The target is a putative quinol monooxygenase from Pseudomonadota.

Target sequence: MTIVSKIAFFAARRGQEERLGQSLLALVALSRAEAGSLRYEILQDASDHGLWIAVEDWRSIEAYESHMGTEYVRGFLSMVPSLCDGEPDIRTYRKRSTTDSCPALNRQD

Starting nanobody, numbered sequentially along its chain: QLQLVESGGGLVQAGGSMRLSCAASRNIANYEIGWHRQAPGKQRELVAKIYLIYTDYADSVKGRFTISRDNTKNTVYLQMNSLKVEDTAVYYCAAESIWSGEPYWGQGTQVTVSS

Predicted structure:
């Protein structure tokens, strides 16, 4: 199993900063409830409150792809043109810090 | 602008197989991509579509056609088996952006199934 890490960058359209934040925060509980979710965090830039990120760890690429096709995520994606200035930038990372025989990885299997 | 180029069409005997390819000019991860077909005198109909791990098929082709993707080549394939004369049509590759829903269409490739 190869953990897939994603960081998605969202820039709010002018006047949509609060709506974007609320829409992103609404994803947290549902995303964390998915069996393949290992981490799901929403962060707001401390200086520019229109800039948001999602930091995600998924058990596998298939888990991430399952997440991206759920109805609740597709619903959020459909709102992106009205909330964001441009398309979100979703970047893929490999987790380079290791988890020593960590119970969390065993627990999440 | 997303560009889609179909290939692989042609003439085939009933009961035969054929694979269509749809090469995209950009990374396909952000698109739902599929195949539609239009037989003479008929409306264009969805055949199959793929988004990440999700696939969907028209009832008329389930069990005979398989859609797949290769992200490293930005290409989507339609494997067509057990072909029937009624599968004769122009097959179009189509994509929709997951963000905007904006559709993009290829020029089409002819598939002719002879009895």
């Amino acid at each position: 199993m190869t953990i897939v890490s994603k960081i998605a960058f969202f820039a709010a359209r002018r006047g949509q900063e609060e709506r974007l934040g609320q829409s992103l925060l609404a994803l947290v509980a549902l995303s964390r409830a998915e069996a393949g979710s290992l981490r799901y965090e929403i962060l707001q830039d401390a200086s520019d409150h229109g800039l948001w990120i999602a930091v995600e760890d998924w058990r596998s690429i298939e888990a991430y792809e399952s997440h991206m096709g759920t109805e609740y995520v597709r619903g959020f994606l459909s709102m992106v043109p009205s909330l964001c200035d441009g398309e979100p930038d979703i970047r893929t990372y490999r987790k380079r810090s290791t988890t020593d025989s960590c119970p969390a990885l065993n627990r999440q299997d | 602008q997303l560009q889609l180029v179909e290939s692989g069409g042609g003439l085939v005997q009933a009961g035969g197989s054929m694979r269509l390819s749809c090469a995209a000019s950009r990374n396909i991860a952000n698109y739902e991509i599929g195949w539609h077909r239009q037989a003479p005198g008929k409306q264009r109909e969805l055949v199959a579509k793929i988004y990440l791990i999700y696939t969907d098929y028209a009832d008329s082709v389930k069990g005979r056609f398989t859609i797949s993707r290769d992200n490293t080549k930005n290409t989507v394939y339609l494997q067509m088996n057990s072909l029937k004369v009624e599968d004769t049509a122009v097959y179009y590759c189509a994509a929709e952006s997951i963000w905007s829903g904006e559709p993009y269409w290829g020029q089409g490739t002819q598939v002719t199934v002879s009895s």

All structures and binding outcomes described here are computed rather than measured.

What does N30Y/L52F do to the starting nanobody?

Prediction: Predicted binding is greatly improved, and this candidate becomes the running best. In CDR1, N30 has no stable contact, whereas Y30 hydrogen-bonds to target K6 and rests against target Y64 and I90. In CDR2, F52 covers target E65 and M68, as leucine does. Binder S97 gains a hydrogen bond to target E87, while binder R69 loses its salt bridge to target E65. Neither edit can be credited alone.

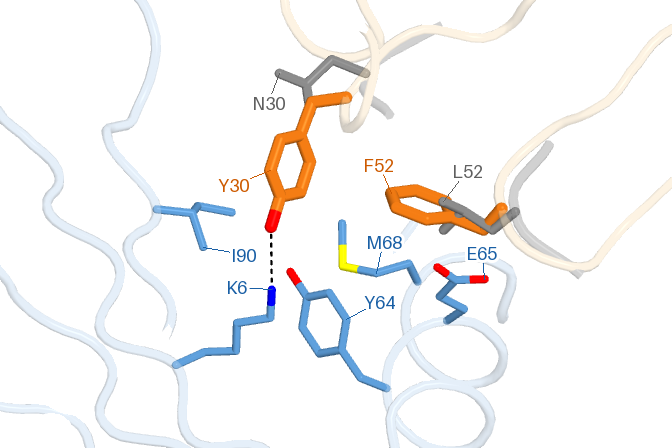
N30Y/L52F near target K6, Y64, E65, M68 and I90, with old side chains gray, new ones orange and target residues blue. Throughout, dashed lines are the polar contacts of just the one model drawn; the text goes by what most predictions agree on, which may be fewer bonds.

How does Y51F in CDR2 fare?

Prediction: The edit is predicted to be very harmful. The ring still touches target M68 and R74, but without its hydroxyl it cannot hydrogen-bond to the M68 backbone. Binder Y30, I53 and S97 also lose hydrogen bonds, suggesting that this hydroxyl helps align the wider interface.

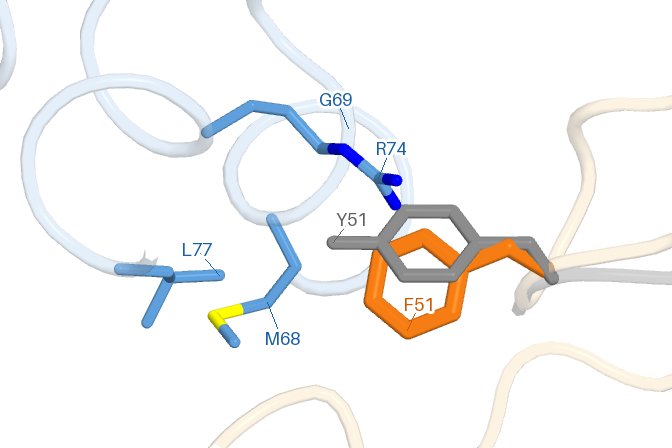
Y51F beside target M68, G69 and R74.

What happens with W99R in CDR3?

Prediction: Predicted binding is sharply reduced. W99 lies across target L77, V80, E87, P88 and I90, while the arginine candidate cannot be placed reliably. A flexible, charged side chain probably suits this largely nonpolar patch poorly.

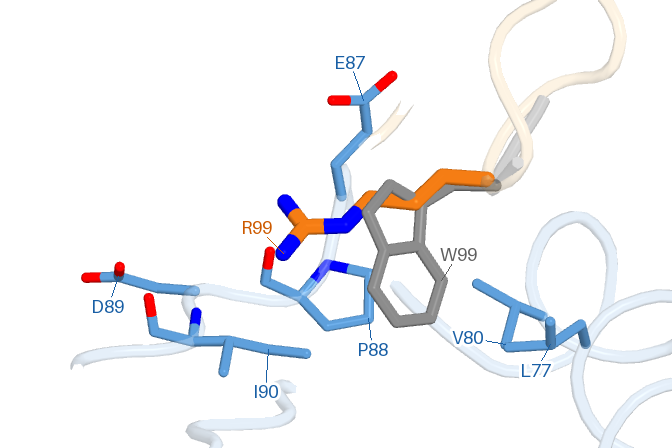
W99R overlaid on the earlier pose, with target L77, V80, E87, P88 and I90.

What about Y54S in CDR2?

Prediction: This is predicted to be strongly harmful. Y54 sits against target S66 and G69 and hydrogen-bonds to the side chain and backbone of S66. Serine, apparently too short to reach, keeps no lasting contact. Binder I53 also loses its backbone hydrogen bond to target E65.

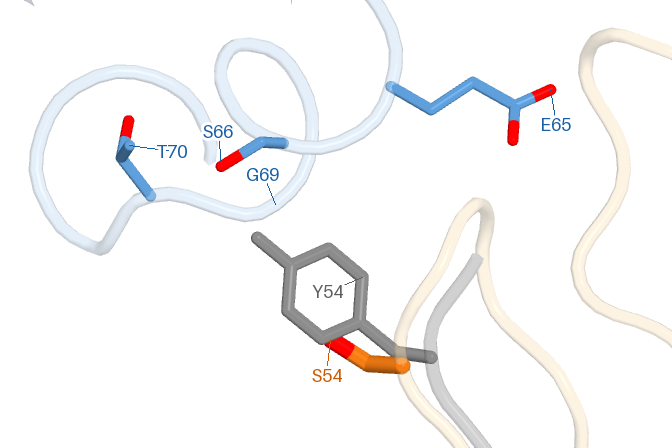
Y54S near target E65, S66 and G69.

How does S97R in CDR3 compare with the running best?

Prediction: Predicted binding is essentially unchanged, and S97 stays. Arginine replaces serine's hydrogen bond to target E87 with a salt bridge and close packing, but binder W99 loses touch with target L77. The gain and loss may cancel.

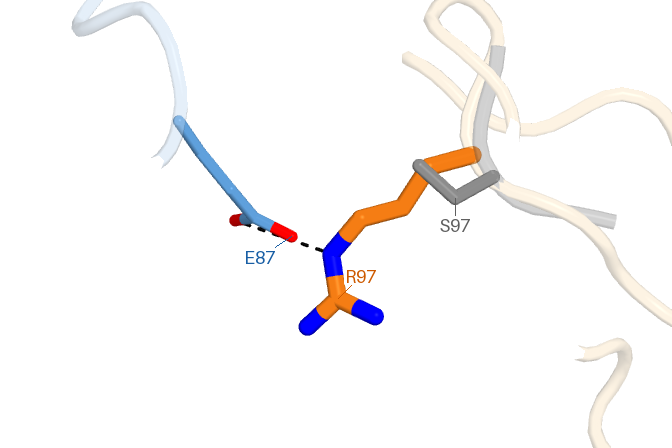
S97R next to target E87.

What comes of Y51F/Y54H?

Prediction: Together they leave predicted binding greatly reduced. F51 touches target M68 and L77 but lacks the bond to the M68 backbone, and H54 keeps target G69 while losing S66. Binder Y30, I53 and S97 lose hydrogen bonds, as with Y51F alone, so histidine's share of the harm is unclear.

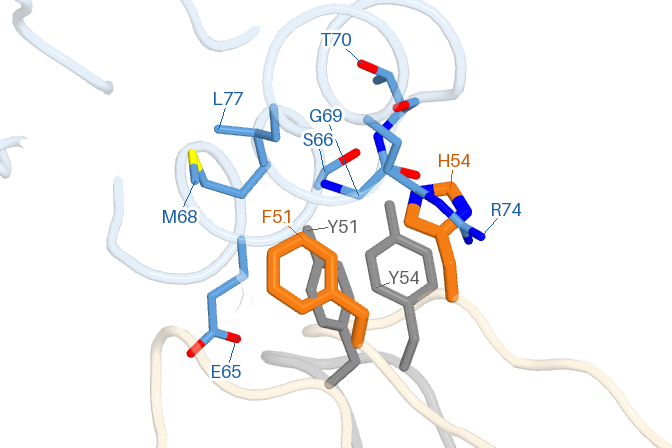
Y51F/Y54H with target S66, M68, G69 and L77.

What is the effect of Y51K?

Prediction: Lysine is predicted to be very harmful. Tyrosine's contacts with target M68 and R74 give way to an uncertain binding position. Losing the ring and hydroxyl, and bringing a positive charge near R74, are plausible causes.

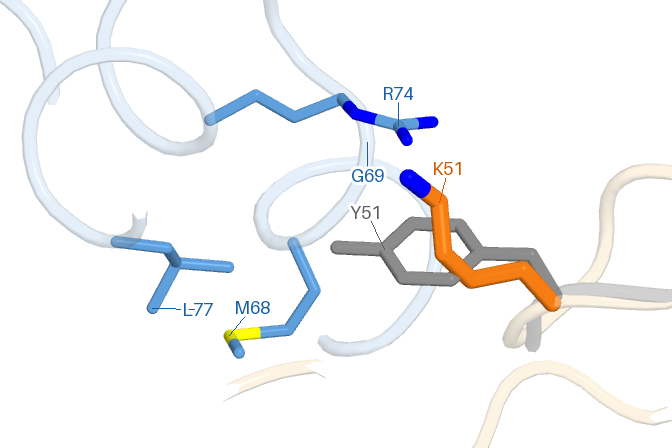
Y51K superimposed on the earlier pose, beside target M68, G69 and R74.

How does I98W in CDR3 turn out?

Prediction: Predicted binding is reduced. I98 touches only target L77, while tryptophan also reaches V80 and P88. However, binder Y51 no longer packs against target M68, and binder I53 and S97 lose their hydrogen bonds. The extra bulk may shift the binder on the target.

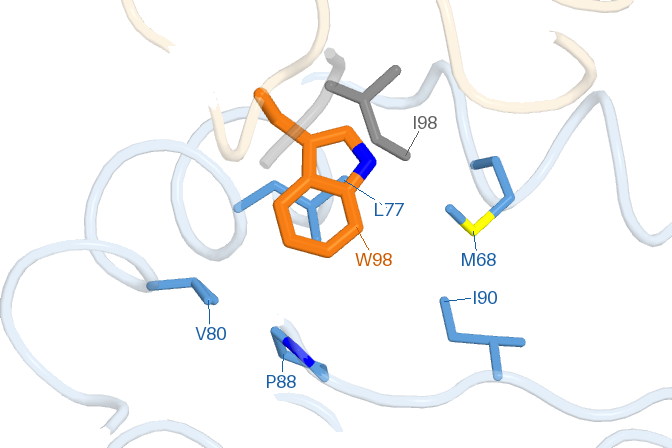
I98W among target L77, V80 and P88.

What follows from F52I in CDR2?

Prediction: The edit is predicted to be highly harmful. F52 rests on target E65 and M68, but isoleucine yields no dependable model of the complex. Leucine makes the same contacts as phenylalanine in the starting design, so the trouble may be isoleucine's branching near the backbone.

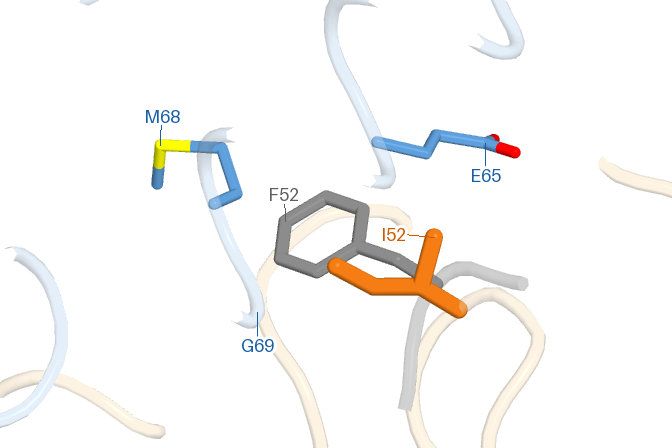
F52I beside target E65, M68 and G69.

What does I98F do?

Prediction: Predicted binding is reduced. Like tryptophan, phenylalanine extends beyond target L77 to V80 and P88. Binder W99 trades target L77 and I90 for P81 and G86, and binder S97 loses its bond to target E87. A ring at position 98 seems to displace its neighbors.

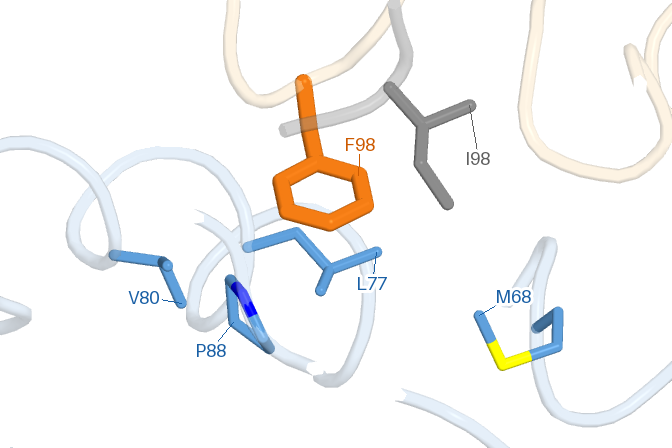
I98F with target L77, V80 and P88.

How does the candidate with I53K in CDR2 fare?

Prediction: The edit is predicted to be helpful and joins the running best. Lysine keeps isoleucine's backbone hydrogen bond to target E65 and its packing against E65 and S66. It adds a salt bridge to target E62 and a hydrogen bond to S66, so a long, positive side chain appears to suit this acidic stretch of helix. Binder S100 gains a hydrogen bond to target E87, while binder Y54 lets go of target S66.

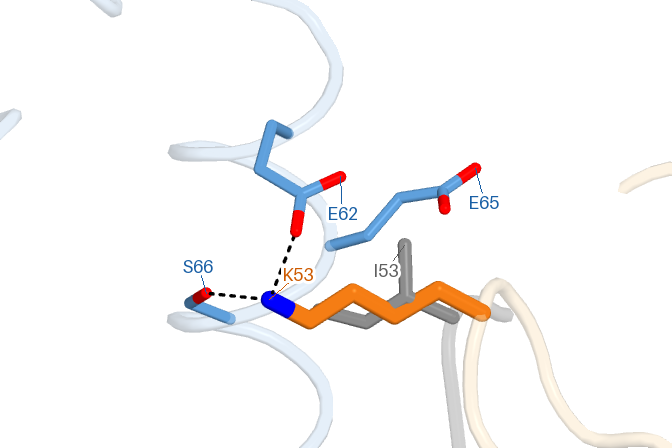
I53K alongside target E62, E65 and S66.

What happens with Y30W/Y51E?

Prediction: Predicted binding is severely reduced. In the running best, Y30 hydrogen-bonds to target K6 and Y64, and Y51 to the backbone of target M68. Both hydroxyls are gone in this candidate, but its placement is too uncertain to show new contacts or say which edit matters more.

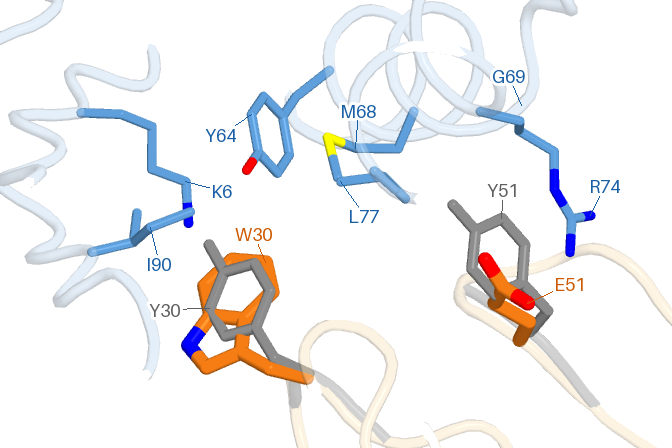
Y30W/Y51E laid over the earlier pose, with target K6, Y64, M68 and R74.

What about Y54N/W99I?

Prediction: The pair is predicted to be very harmful. Y54 touches target G69 and W99 spans the nonpolar patch, whereas their replacements have no reliable position. Isoleucine probably covers too little of that patch, though the asparagine may also contribute.

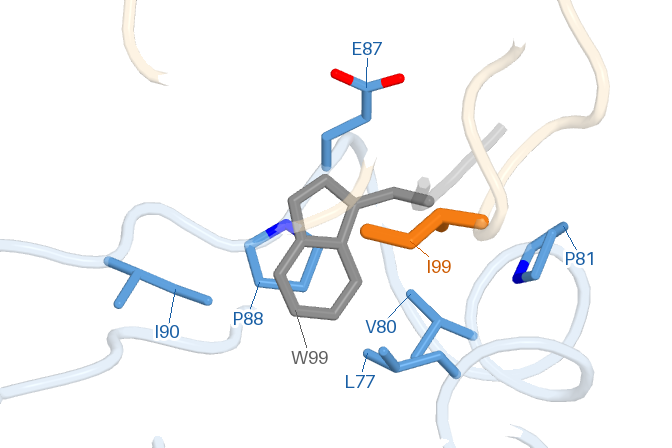
W99I near target L77, V80, P88 and I90.

What does A29E in CDR1 change?

Prediction: Predicted binding is improved, making this candidate the running best. Alanine has no consistent contact, while glutamate forms a salt bridge with K6 on a target strand. That attraction seems to outweigh the like charge of nearby target E65.

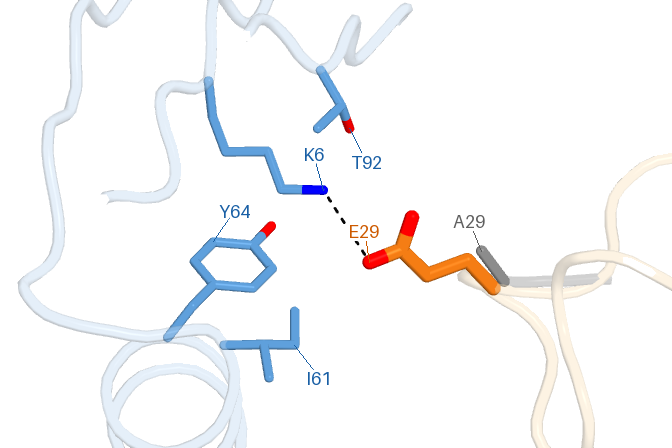
A29E with target K6, I61, Y64 and T92.

How does Y51N/F52Y turn out?

Prediction: Predicted binding is greatly reduced. Y51 and F52 both lean on target M68, and the edited pair cannot be positioned with confidence. Asparagine may be too short to replace tyrosine's bond to the target backbone, but the two effects cannot be separated.

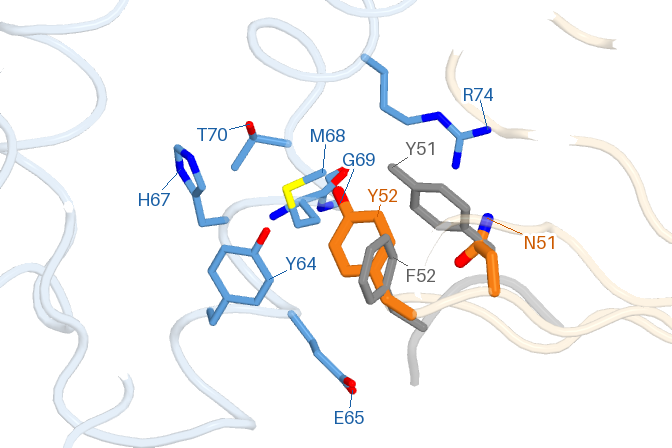
Y51N/F52Y overlaid on the earlier pose, near target E65, M68 and R74.

What is the effect of Y54L?

Prediction: Leucine is predicted to be harmful. It touches target G69 just as tyrosine does, so its own contacts do not explain the result. Binder K53 loses its backbone hydrogen bond to target E65, hinting that tyrosine helps position the loop.

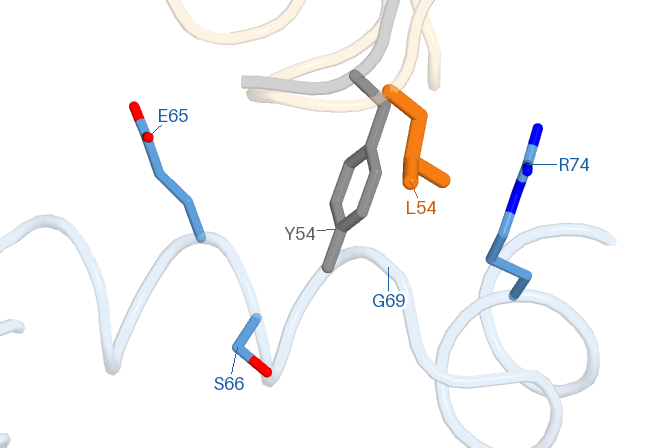
Y54L beside target E65, S66 and G69.

Which candidate is best overall?

Prediction: With N30Y/L52F, I53K and A29E, predicted binding is greatly improved over the start, and the interface is modelled with confidence.

Final sequence: QLQLVESGGGLVQAGGSMRLSCAASRNIEYYEIGWHRQAPGKQRELVAKIYFKYTDYADSVKGRFTISRDNTKNTVYLQMNSLKVEDTAVYYCAAESIWSGEPYWGQGTQVTVSS

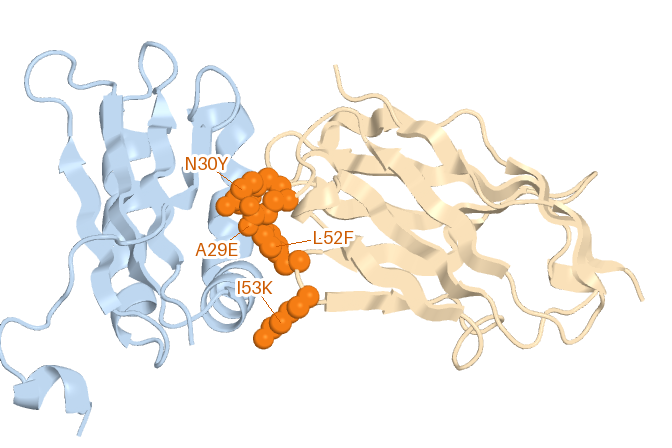
The whole final complex, with the target pale blue, the binder pale orange and the side chains that differ from the start as orange spheres.

What does this target want from a binder?

The predictions favor an interface built on aromatic side chains. Binder position 51 calls for tyrosine, with its ring against target M68 and R74 and its hydroxyl bonded to the M68 backbone. Binder position 99 favors tryptophan, broad enough to span target L77, V80, P88 and I90. Around these, binder Y30 meets target K6, Y64 and I90, binder F52 covers target E65 and M68, and binder Y54 rests on target G69.

Complementary charges improve predicted binding further: glutamate at binder position 29 for target K6, and lysine at binder position 53 for the acidic helix. That lysine's salt bridge to target E62 is absent from the final model, although its hydrogen bonds to E65 and S66 remain. Serine at binder position 97 is enough for target E87, with no predicted gain from arginine.

The predictions argue against replacing binder Y51, Y54 or W99, putting isoleucine at position 52, or enlarging I98 to an aromatic ring. Extra packing at one position is not favored when it costs hydrogen bonds elsewhere in the interface.